# Design review: a nanobody against a single-stranded DNA-binding protein

The target is single-stranded DNA-binding protein from unclassified Zetaproteobacteria.

Target sequence: MTAGLNQASLSGVLTEVRQRWTPDGSFALIAALSIARPELGAARASNQETQPIPLRAAGKVAEALSRLEGKGVAVRGILRRRYYSRDNTPHWGQVEIWVEECHPIQVQEEEHG

Starting nanobody, numbered sequentially along the chain: QVQLQESGGGLVQAGGSLRLSCTYSGQSSGIILMGWFRQAPGKERETVATIDLVFGTIQYADAVKGRFTISRDNAKDTVYLEMNSLKPEDTAVYYCASVVLLRSGGYKYNWGQGTQVTVSS

The predicted pose of the binder on its target:
């Protein structure tokens, strides 16, 4: 039983891809992975069946993901939050997956075949 | 649709071994995860072992670690559960399941009909 290990593996549909070149000329990608939303307890709070999970990548992984918007993708990486200052006040950004590995995967088009 | 066929259940003495098999067919190219689950009378269904078919990651329930092994034979479209050192507490109906990714980003589970495993003391 390994406590504190920071790993995430998810499969979903890649959405909201935004490509950026940073000021140093490197390539970066921000996106979301639409994944199933587990049903926990009563369904009174929400009927959303899927949820977007923020992704971030750079380098070769970002290049691979940049061609996969709208496709099924499996990702593996680590959870992190950006830490930044706004008006001299520190903030934690949203939880995101820093993607270390990705693979395209097939999707099923029909719920009933 | 993914179709699942389980086999290999039965009656075995404590300390014994069984091998369960699950053959998948139909629209199986989209399967991203396969697994074994079990349900004993009066208890909720619980995960026993899973294998991620994309990264090959395997996970086990704590109660079966070191005793059970999940594996896949890609050539036969079959997932196995090798069960060793069986205990009466392992008595349950064992279900094979597959997960496919839908275009929405949701998942569709397909379940086998289950196979009974009974471990006598």
């Amino acid at each position: 039983m390994t406590a504190g290990l920071n790993q995430a593996s998810l499969s979903g549909v890649l959405t909201e891809v935004r490509q950026r070149w940073t000021p140093d000329g490197s390539f970066a990608l921000i996106a979301a992975l639409s994944i199933a939303r587990p049903e926990l307890g009563a369904a009174r709070a929400s009927n959303q069946e899927t949820q977007p999970i923020p992704l971030r990548a750079a380098g070769k992984v970002a290049e691979a993901l940049s061609r996969l918007e709208g496709k099924g993708v499996a990702v593996r990486g680590i959870l992190r939050r950006r830490y930044y200052s706004r008006d001299n006040t520190p903030h934690w950004g949203q939880v995101e997956i820093w993607v270390e590995e990705c693979h395209p995967i097939q999707v099923q088009e029909e719920e009933h075949g | 649709q993914v179709q699942l066929q389980e086999s290999g259940g039965g009656l075995v003495q404590a300390g014994g071994s069984l091998r369960l098999s699950c053959t998948y067919s139909g629209q199986s190219s989209g399967i991203i995860l396969m697994g074994w689950f079990r349900q004993a009378p009066g208890k909720e269904r619980e995960t026993v072992a899973t294998i991620d078919l994309v990264f090959g990651t395997i996970q086990y329930a704590d109660a079966v670690k070191g005793r059970f092994t999940i594996s896949r034979d890609n050539a036969k479209d079959t997932v196995y559960l090798e069960m060793n050192s069986l205990k009466p507490e392992d008595t349950a109906v064992y279900y094979c399941a597959s997960v496919v990714l839908l275009r929405s980003g949701g998942y569709k589970y397909n379940w086998g009909q289950g196979t009974q495993v009974t471990v006598s003391s």

All structures here, and all verdicts on whether a change strengthens, weakens or preserves binding, come from computation rather than measurement.

## The CDR2 and CDR3 contacts

The first mutant is F55I/Y107L. In the starting binder, F55 of CDR2 lies across target strand residues A74, V75, R76, E101 and H103, while Y107 of CDR3 rests on target A36 and hydrogen-bonds to the backbone of target S11. Predicted binding is weaker, and the starting design remains the incumbent. The mutant has no reliable pose. Losing either aromatic ring could be responsible.

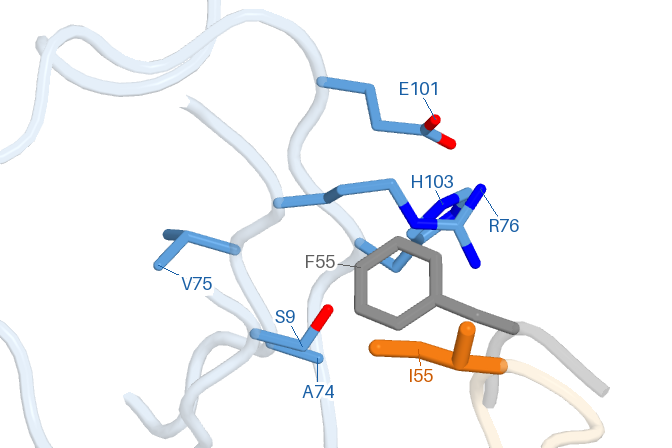
F55I beside target A74, V75, R76, E101 and H103, with the old side chain gray, the new one orange and target residues blue. These views use one predicted model apiece and draw its polar contacts as dashes; the text goes by what most predictions agree on, which may be fewer bonds.

V100N/G105M alters two CDR3 residues: V100, which packs against target Q108, and G105, whose backbone hydrogen-bonds to that of target A36. The modelled interface deteriorates sharply, and the binder cannot be placed with confidence. Methionine may crowd the close backbone approach that glycine allows, though the asparagine could also contribute.

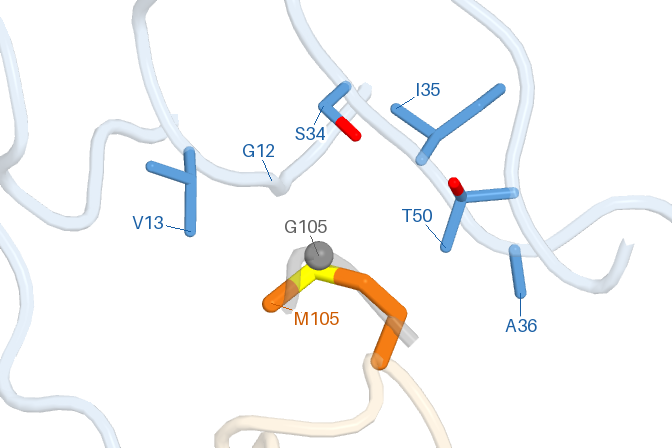
G105M among target G12, V13, S34, I35, A36 and T50.

L102V/Y107R shortens a leucine that only grazes target V13, V107, Q108 and E111, and replaces the tyrosine next to target S11 and A36. Predicted binding is essentially unchanged, so neither replacement is kept. Binder V102 stays peripheral, R107 retains the packing on target A36 without the S11 hydrogen bond, and binder R103 stops packing against target E109. Position 107 apparently can do without a ring.

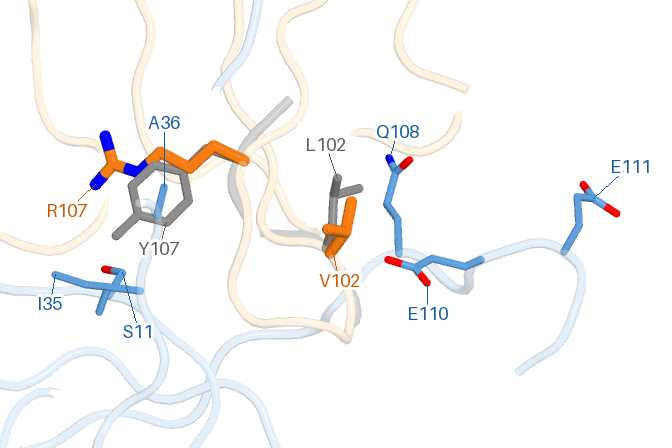
L102V/Y107R with target S11, A36, Q108, E110 and E111.

F55D/V100S puts aspartate in place of the ring covering the target's A74 and H103 patch, and serine in place of the valine against target Q108. The result is much weaker predicted binding, with no dependable pose. Aspartate offers little nonpolar surface and would bring negative charge near target E101, a plausible but unisolated cause.

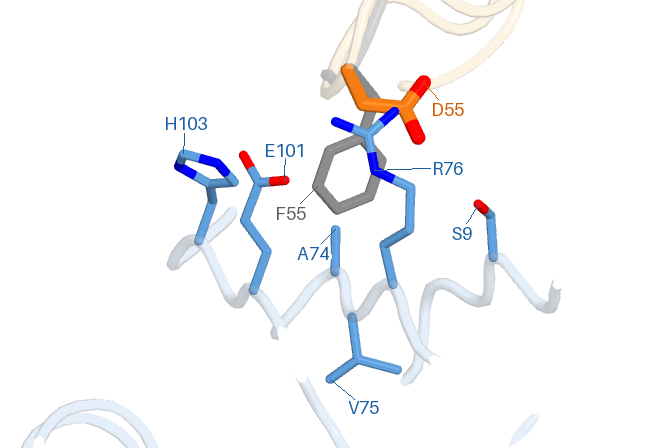
F55D, laid onto the earlier design's pose, with target A74, R76, E101 and H103.

In T57R/G105F, the outgoing threonine only brushes target R76, and the glycine makes the backbone bond to target A36. The modelled interface deteriorates severely, leaving no trustworthy contacts to inspect. Arginine could be repelled by target R76, and phenylalanine may be too bulky for the glycine's site.

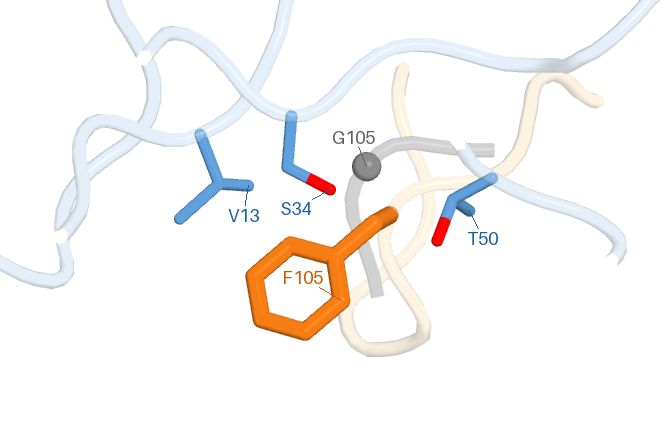
G105F next to target V13, S34 and T50.

F55V/L101S changes the CDR2 ring on the target's A74 and H103 patch together with a CDR3 leucine. That leucine nestles against target G12, I105 and V107 and pairs its backbone with target Q108. Predicted binding is far weaker, and no convincing arrangement emerges. Shrinking both side chains probably removes hydrophobic packing from both loops at once.

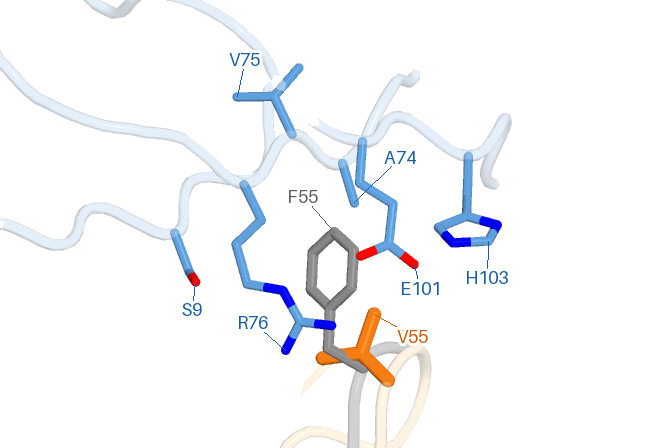
F55V, superimposed on the earlier design's pose, with target A74, V75, R76 and H103.

V54T/G105D adds polarity where binder V54 meets target A74 and H103, and charge where binder G105 bonds to target A36. Here the modelled interface deteriorates greatly, and the binder's placement is uncertain. Burying a hydroxyl or a carboxylate without a partner is costly, which may apply at either site.

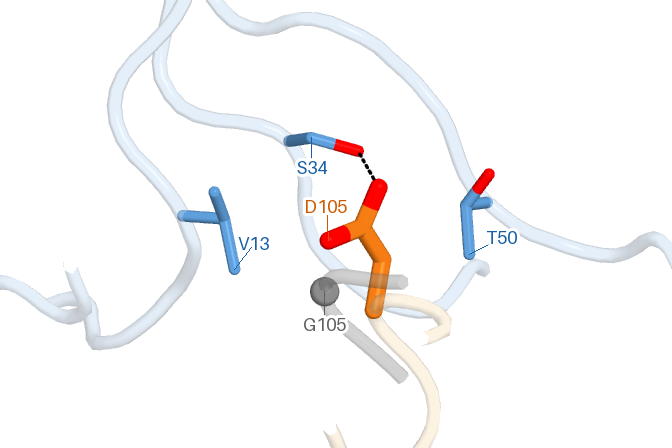
G105D with target V13, S34 and T50.

## The rim and the CDR3 turn

S29N/T57W replaces a CDR1 serine that hydrogen-bonds to target Q106 and the CDR2 threonine at the edge of target R76. Binding is predicted to be weaker. Binder N29 touches target Q106 without the hydrogen bond, while W57 spreads over target Q7, S9 and R76. The added packing may fail to repay the lost bond, or may carry a cost of its own.

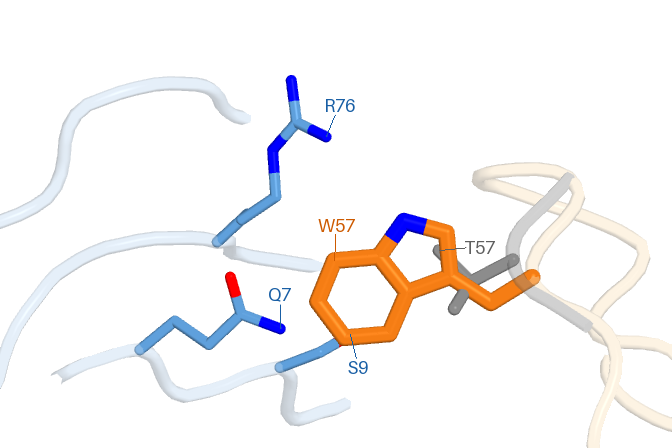
T57W with target Q7, S9 and R76.

F55G/S104T removes the side chain lying on the target's A74 and H103 patch and adds a methyl group to binder S104, whose backbone bonds to target S34. The modelled interface deteriorates, with no well-defined pose. The missing ring is the likelier cause, although the threonine is not tested separately.

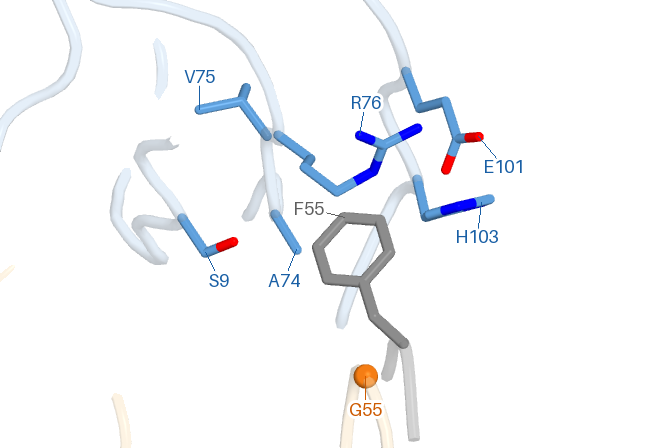
F55G with target S9, A74, V75, R76, E101 and H103.

V100H/G105L enlarges both the valine on target Q108 and the glycine paired with target A36. Predicted binding is weaker, so the starting design is still the incumbent. Binder H100 stays against target Q108, and L105 packs with target V13, S34, I35 and T50 but gives up the A36 backbone bond. Binder S104 trades its bond to target S34 for one to E110, and binder L101 and R103 lose packing on target V107 and E109, respectively. The loop seems to make room by shifting away from existing contacts.

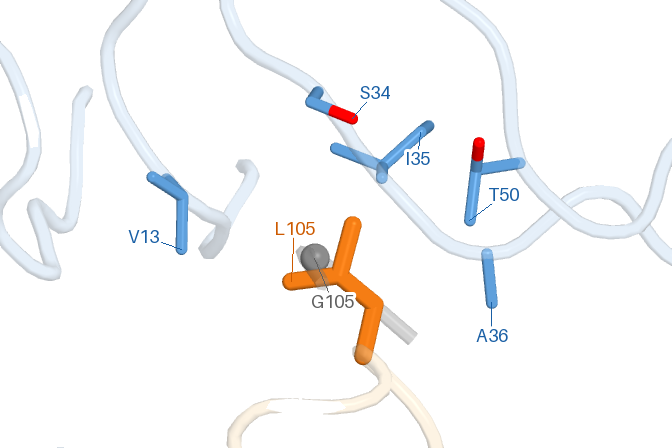
G105L among target V13, S34, I35, A36 and T50.

## The CDR3 flank and CDR1

Y107R/K108R replaces the tyrosine at target S11 and A36, along with a lysine that scarcely reaches target E111. The modelled interface improves, and this mutant becomes the incumbent. Binder R107 packs against target A36 and forms a backbone bond with target N47, while binder R108 hydrogen-bonds to target Q108. Binder S29 also gains packing on target Q106 and a backbone bond to Q108. Since Y107R made no clear difference alongside L102V, the new bond from R108 is the likelier source of the gain, though the arginines may act together.

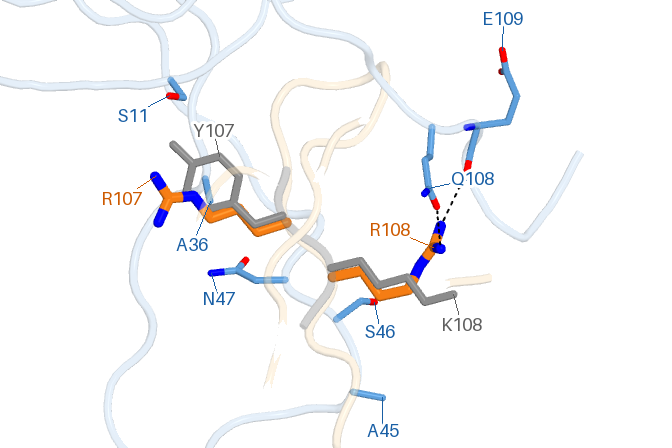
Y107R/K108R with target S11, A36, N47, Q108 and E109.

S29G/G30S swaps neighbours in CDR1, where S29 now engages target Q106 and Q108 and G30 merely skims Q106. Predicted binding is stronger, and both replacements join the incumbent. Binder G29 makes only faint contact, but S30 packs against target Q106 and V107 and hydrogen-bonds to Q108. The serine appears better placed at position 30 to reach this target loop.

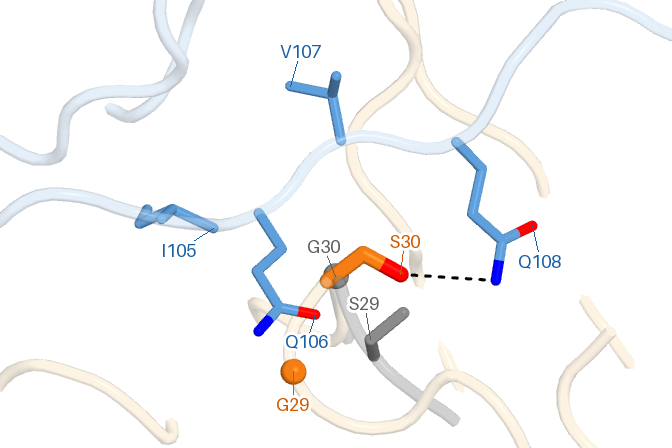
S29G/G30S alongside target I105, Q106, V107 and Q108.

## The CDR2 edge and the target's C-terminal segment

D52N/T57D changes two CDR2 residues that have no steady target contact in the incumbent. Predicted binding holds level, and the mutant is not carried forward. Binder D57 forms a salt bridge with target R76, N52 remains out of contact, and a backbone bond from binder Q27 to target Q108 disappears. A salt bridge at the rim may be worth little in water, or the other changes may offset it.

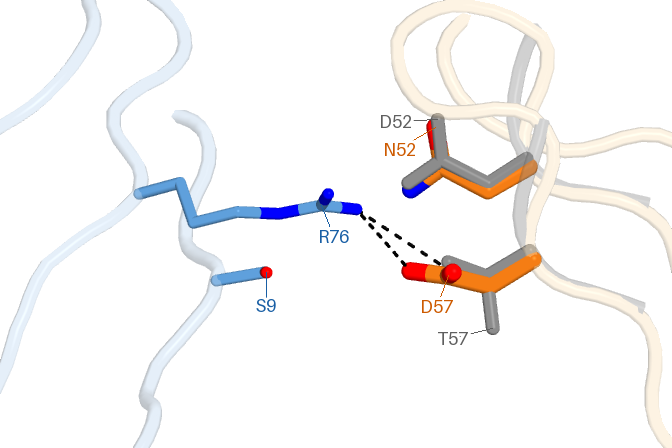
D52N/T57D with target S9 and R76.

S30Y/R103G replaces the serine lying along target Q106 to Q108 and a CDR3 arginine. The arginine packs against target V107 and E109, forms a salt bridge with E109 and pairs its backbone with Q108. The modelled interface deteriorates. Binder Y30 packs on the same stretch without the hydrogen bond, and G103 keeps only the backbone pairing. Binder Q27 loses its bond to target Q108, and binder I32 its packing on target S11. The lost polar contacts plausibly account for some of the decline.

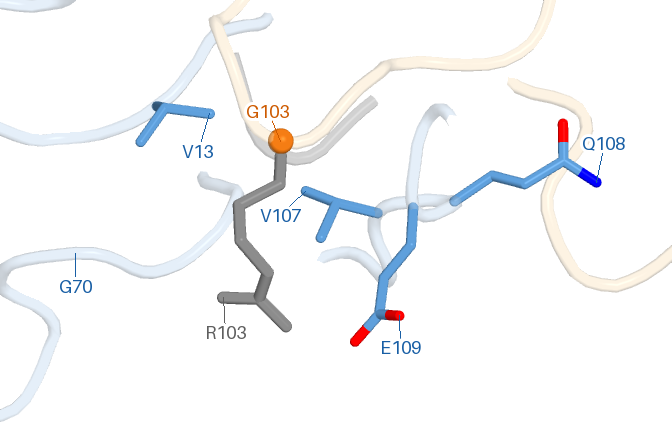
R103G with target V13, G70, V107, Q108 and E109.

I32S/R103H changes the same salt-bridging arginine and a CDR1 isoleucine that sits on target S11 and I105. Weaker predicted binding follows. Binder S32 hardly reaches those partners, and binder H103 holds target V107 and the Q108 backbone but no longer engages E109. Both replacements tried at 103 suggest that a long, positive side chain helps, although neither is made alone.

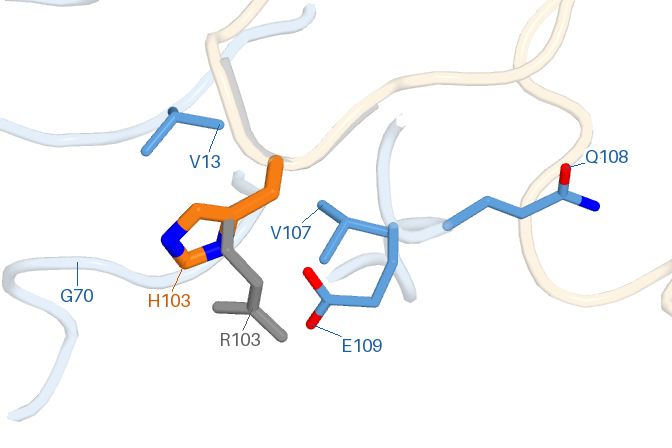
R103H near target V107, Q108 and E109.

## The target's strand face and neighbouring binder positions

F55W/V100S enlarges the ring on target S9, A74, V75, R76, E101 and H103, and makes the residue against target Q108 polar. The modelled interface deteriorates. Binder W55 covers the same patch except for S9. Binder S100 gains a hydrogen bond to target Q108, but binder Q27 and S30 lose theirs, and the packing of S30 moves from target Q106 to Q108. The new serine may compete with CDR1 for that glutamine, or tryptophan may fit less well.

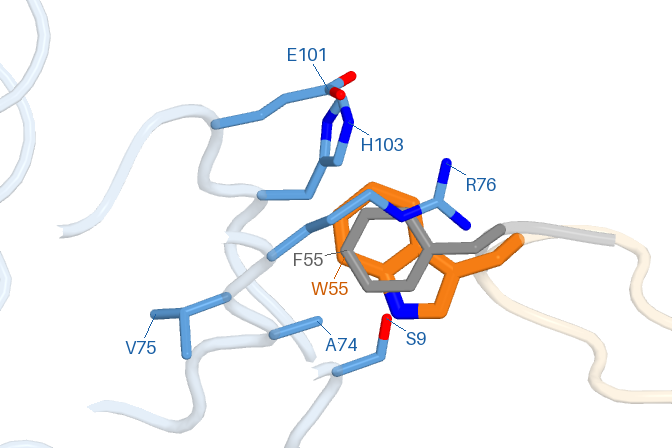
F55W with target S9, A74, V75, R76, E101 and H103.

L101R/G105L puts a charge where leucine meets target G12, I105 and V107, and a side chain where glycine pairs with target A36. Predicted binding is far weaker, and the complex has no credible pose. G105L did retain a pose alongside V100H in an earlier background, which hints that arginine on this nonpolar patch adds to the damage.

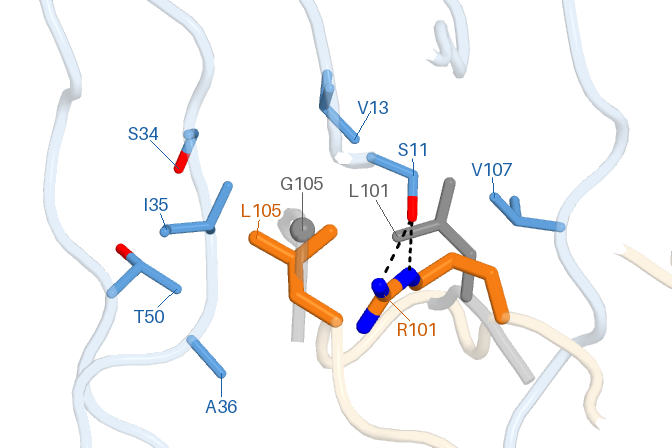
L101R/G105L with target S11, V13, S34, A36, T50 and V107.

L33T/L53R replaces leucines in CDR1 and CDR2, neither in steady contact with the target. The modelled interface improves, making this the new incumbent. Binder R53 only grazes target I105, and T33 still has no steady contact. Binder G29 gains a backbone pairing with target Q106, while binder Q27 loses its bond to target Q108. A small adjustment of CDR1 is possible, but the contacts do not clearly explain the gain.

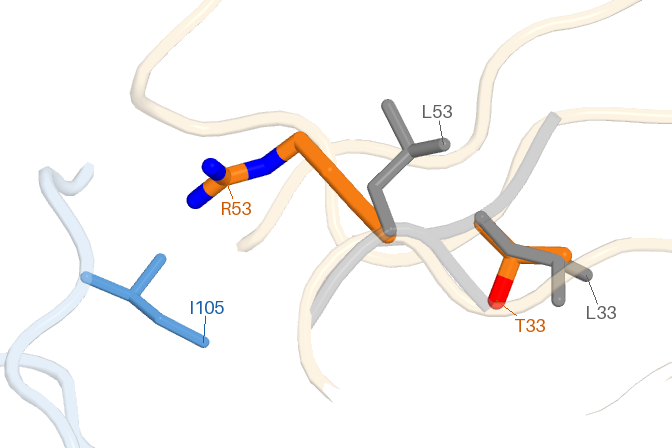
L33T/L53R with target I105.

G29F/F55T replaces the glycine now paired with target Q106 and the phenylalanine on the target's A74 and H103 patch. Predicted binding is much weaker, so the incumbent stands. With no reliable pose the cause is uncertain: threonine probably cannot cover the ring's footprint, and bulk at 29 may disturb the backbone pairing.

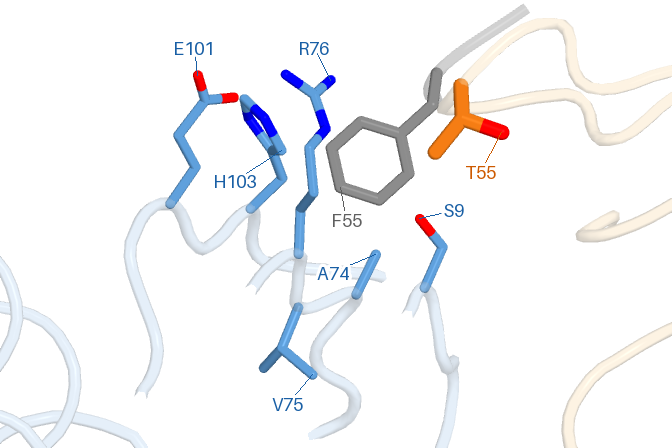
F55T with target S9, A74, V75, R76, E101 and H103.

## The whole interface

The best design is S29G/G30S/L33T/L53R/Y107R/K108R. Its predicted binding is far stronger than that of the starting nanobody, and its interface is modelled with moderate confidence.

Final sequence: QVQLQESGGGLVQAGGSLRLSCTYSGQSGSIITMGWFRQAPGKERETVATIDRVFGTIQYADAVKGRFTISRDNAKDTVYLEMNSLKPEDTAVYYCASVVLLRSGGRRYNWGQGTQVTVSS

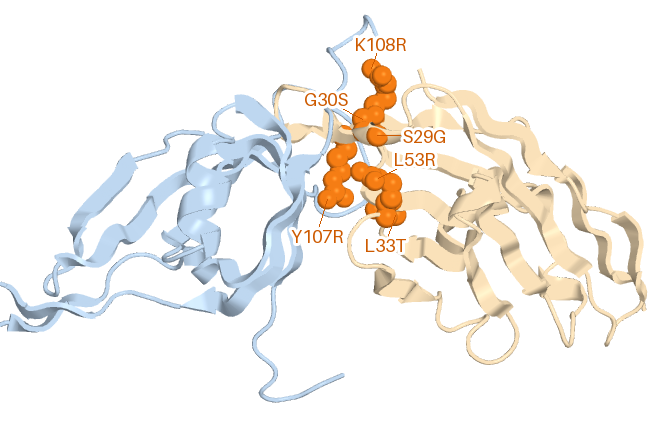
The final complex, with the target pale blue, the binder pale orange and side chains that differ from the start as orange spheres.

The predictions favor a binder that combines nonpolar packing on the target's strands with hydrogen bonds along its Q106 to E110 segment. Every mutant carries two replacements, so preferences at single positions remain inferences.

The packing comes mainly from binder F55 and V54 around target A74 and H103, binder L101 on target G12, I105 and V107, and binder I32 on target S11 and I105. Phenylalanine is favored at 55, where every mutant tried has weaker predicted binding, and aliphatic side chains at the others. Valine remains the preferred binder residue at 100, as does glycine at 105, whose backbone pairs with target A36.

Target Q108 is the polar hub, bonding to the backbones of binder L101 and R103 and to binder S30 and R108. The predictions favor glycine then serine at binder positions 29 and 30, arginine at 103 for target E109, and arginine at 108. Binder position 107 accepts arginine against target A36, and T33 and R53 are favored as a pair despite little direct contact.

They disfavor shrinking the hydrophobic anchors or making them polar, adding a side chain at binder position 105, and gaining bulky contacts at the expense of existing hydrogen bonds.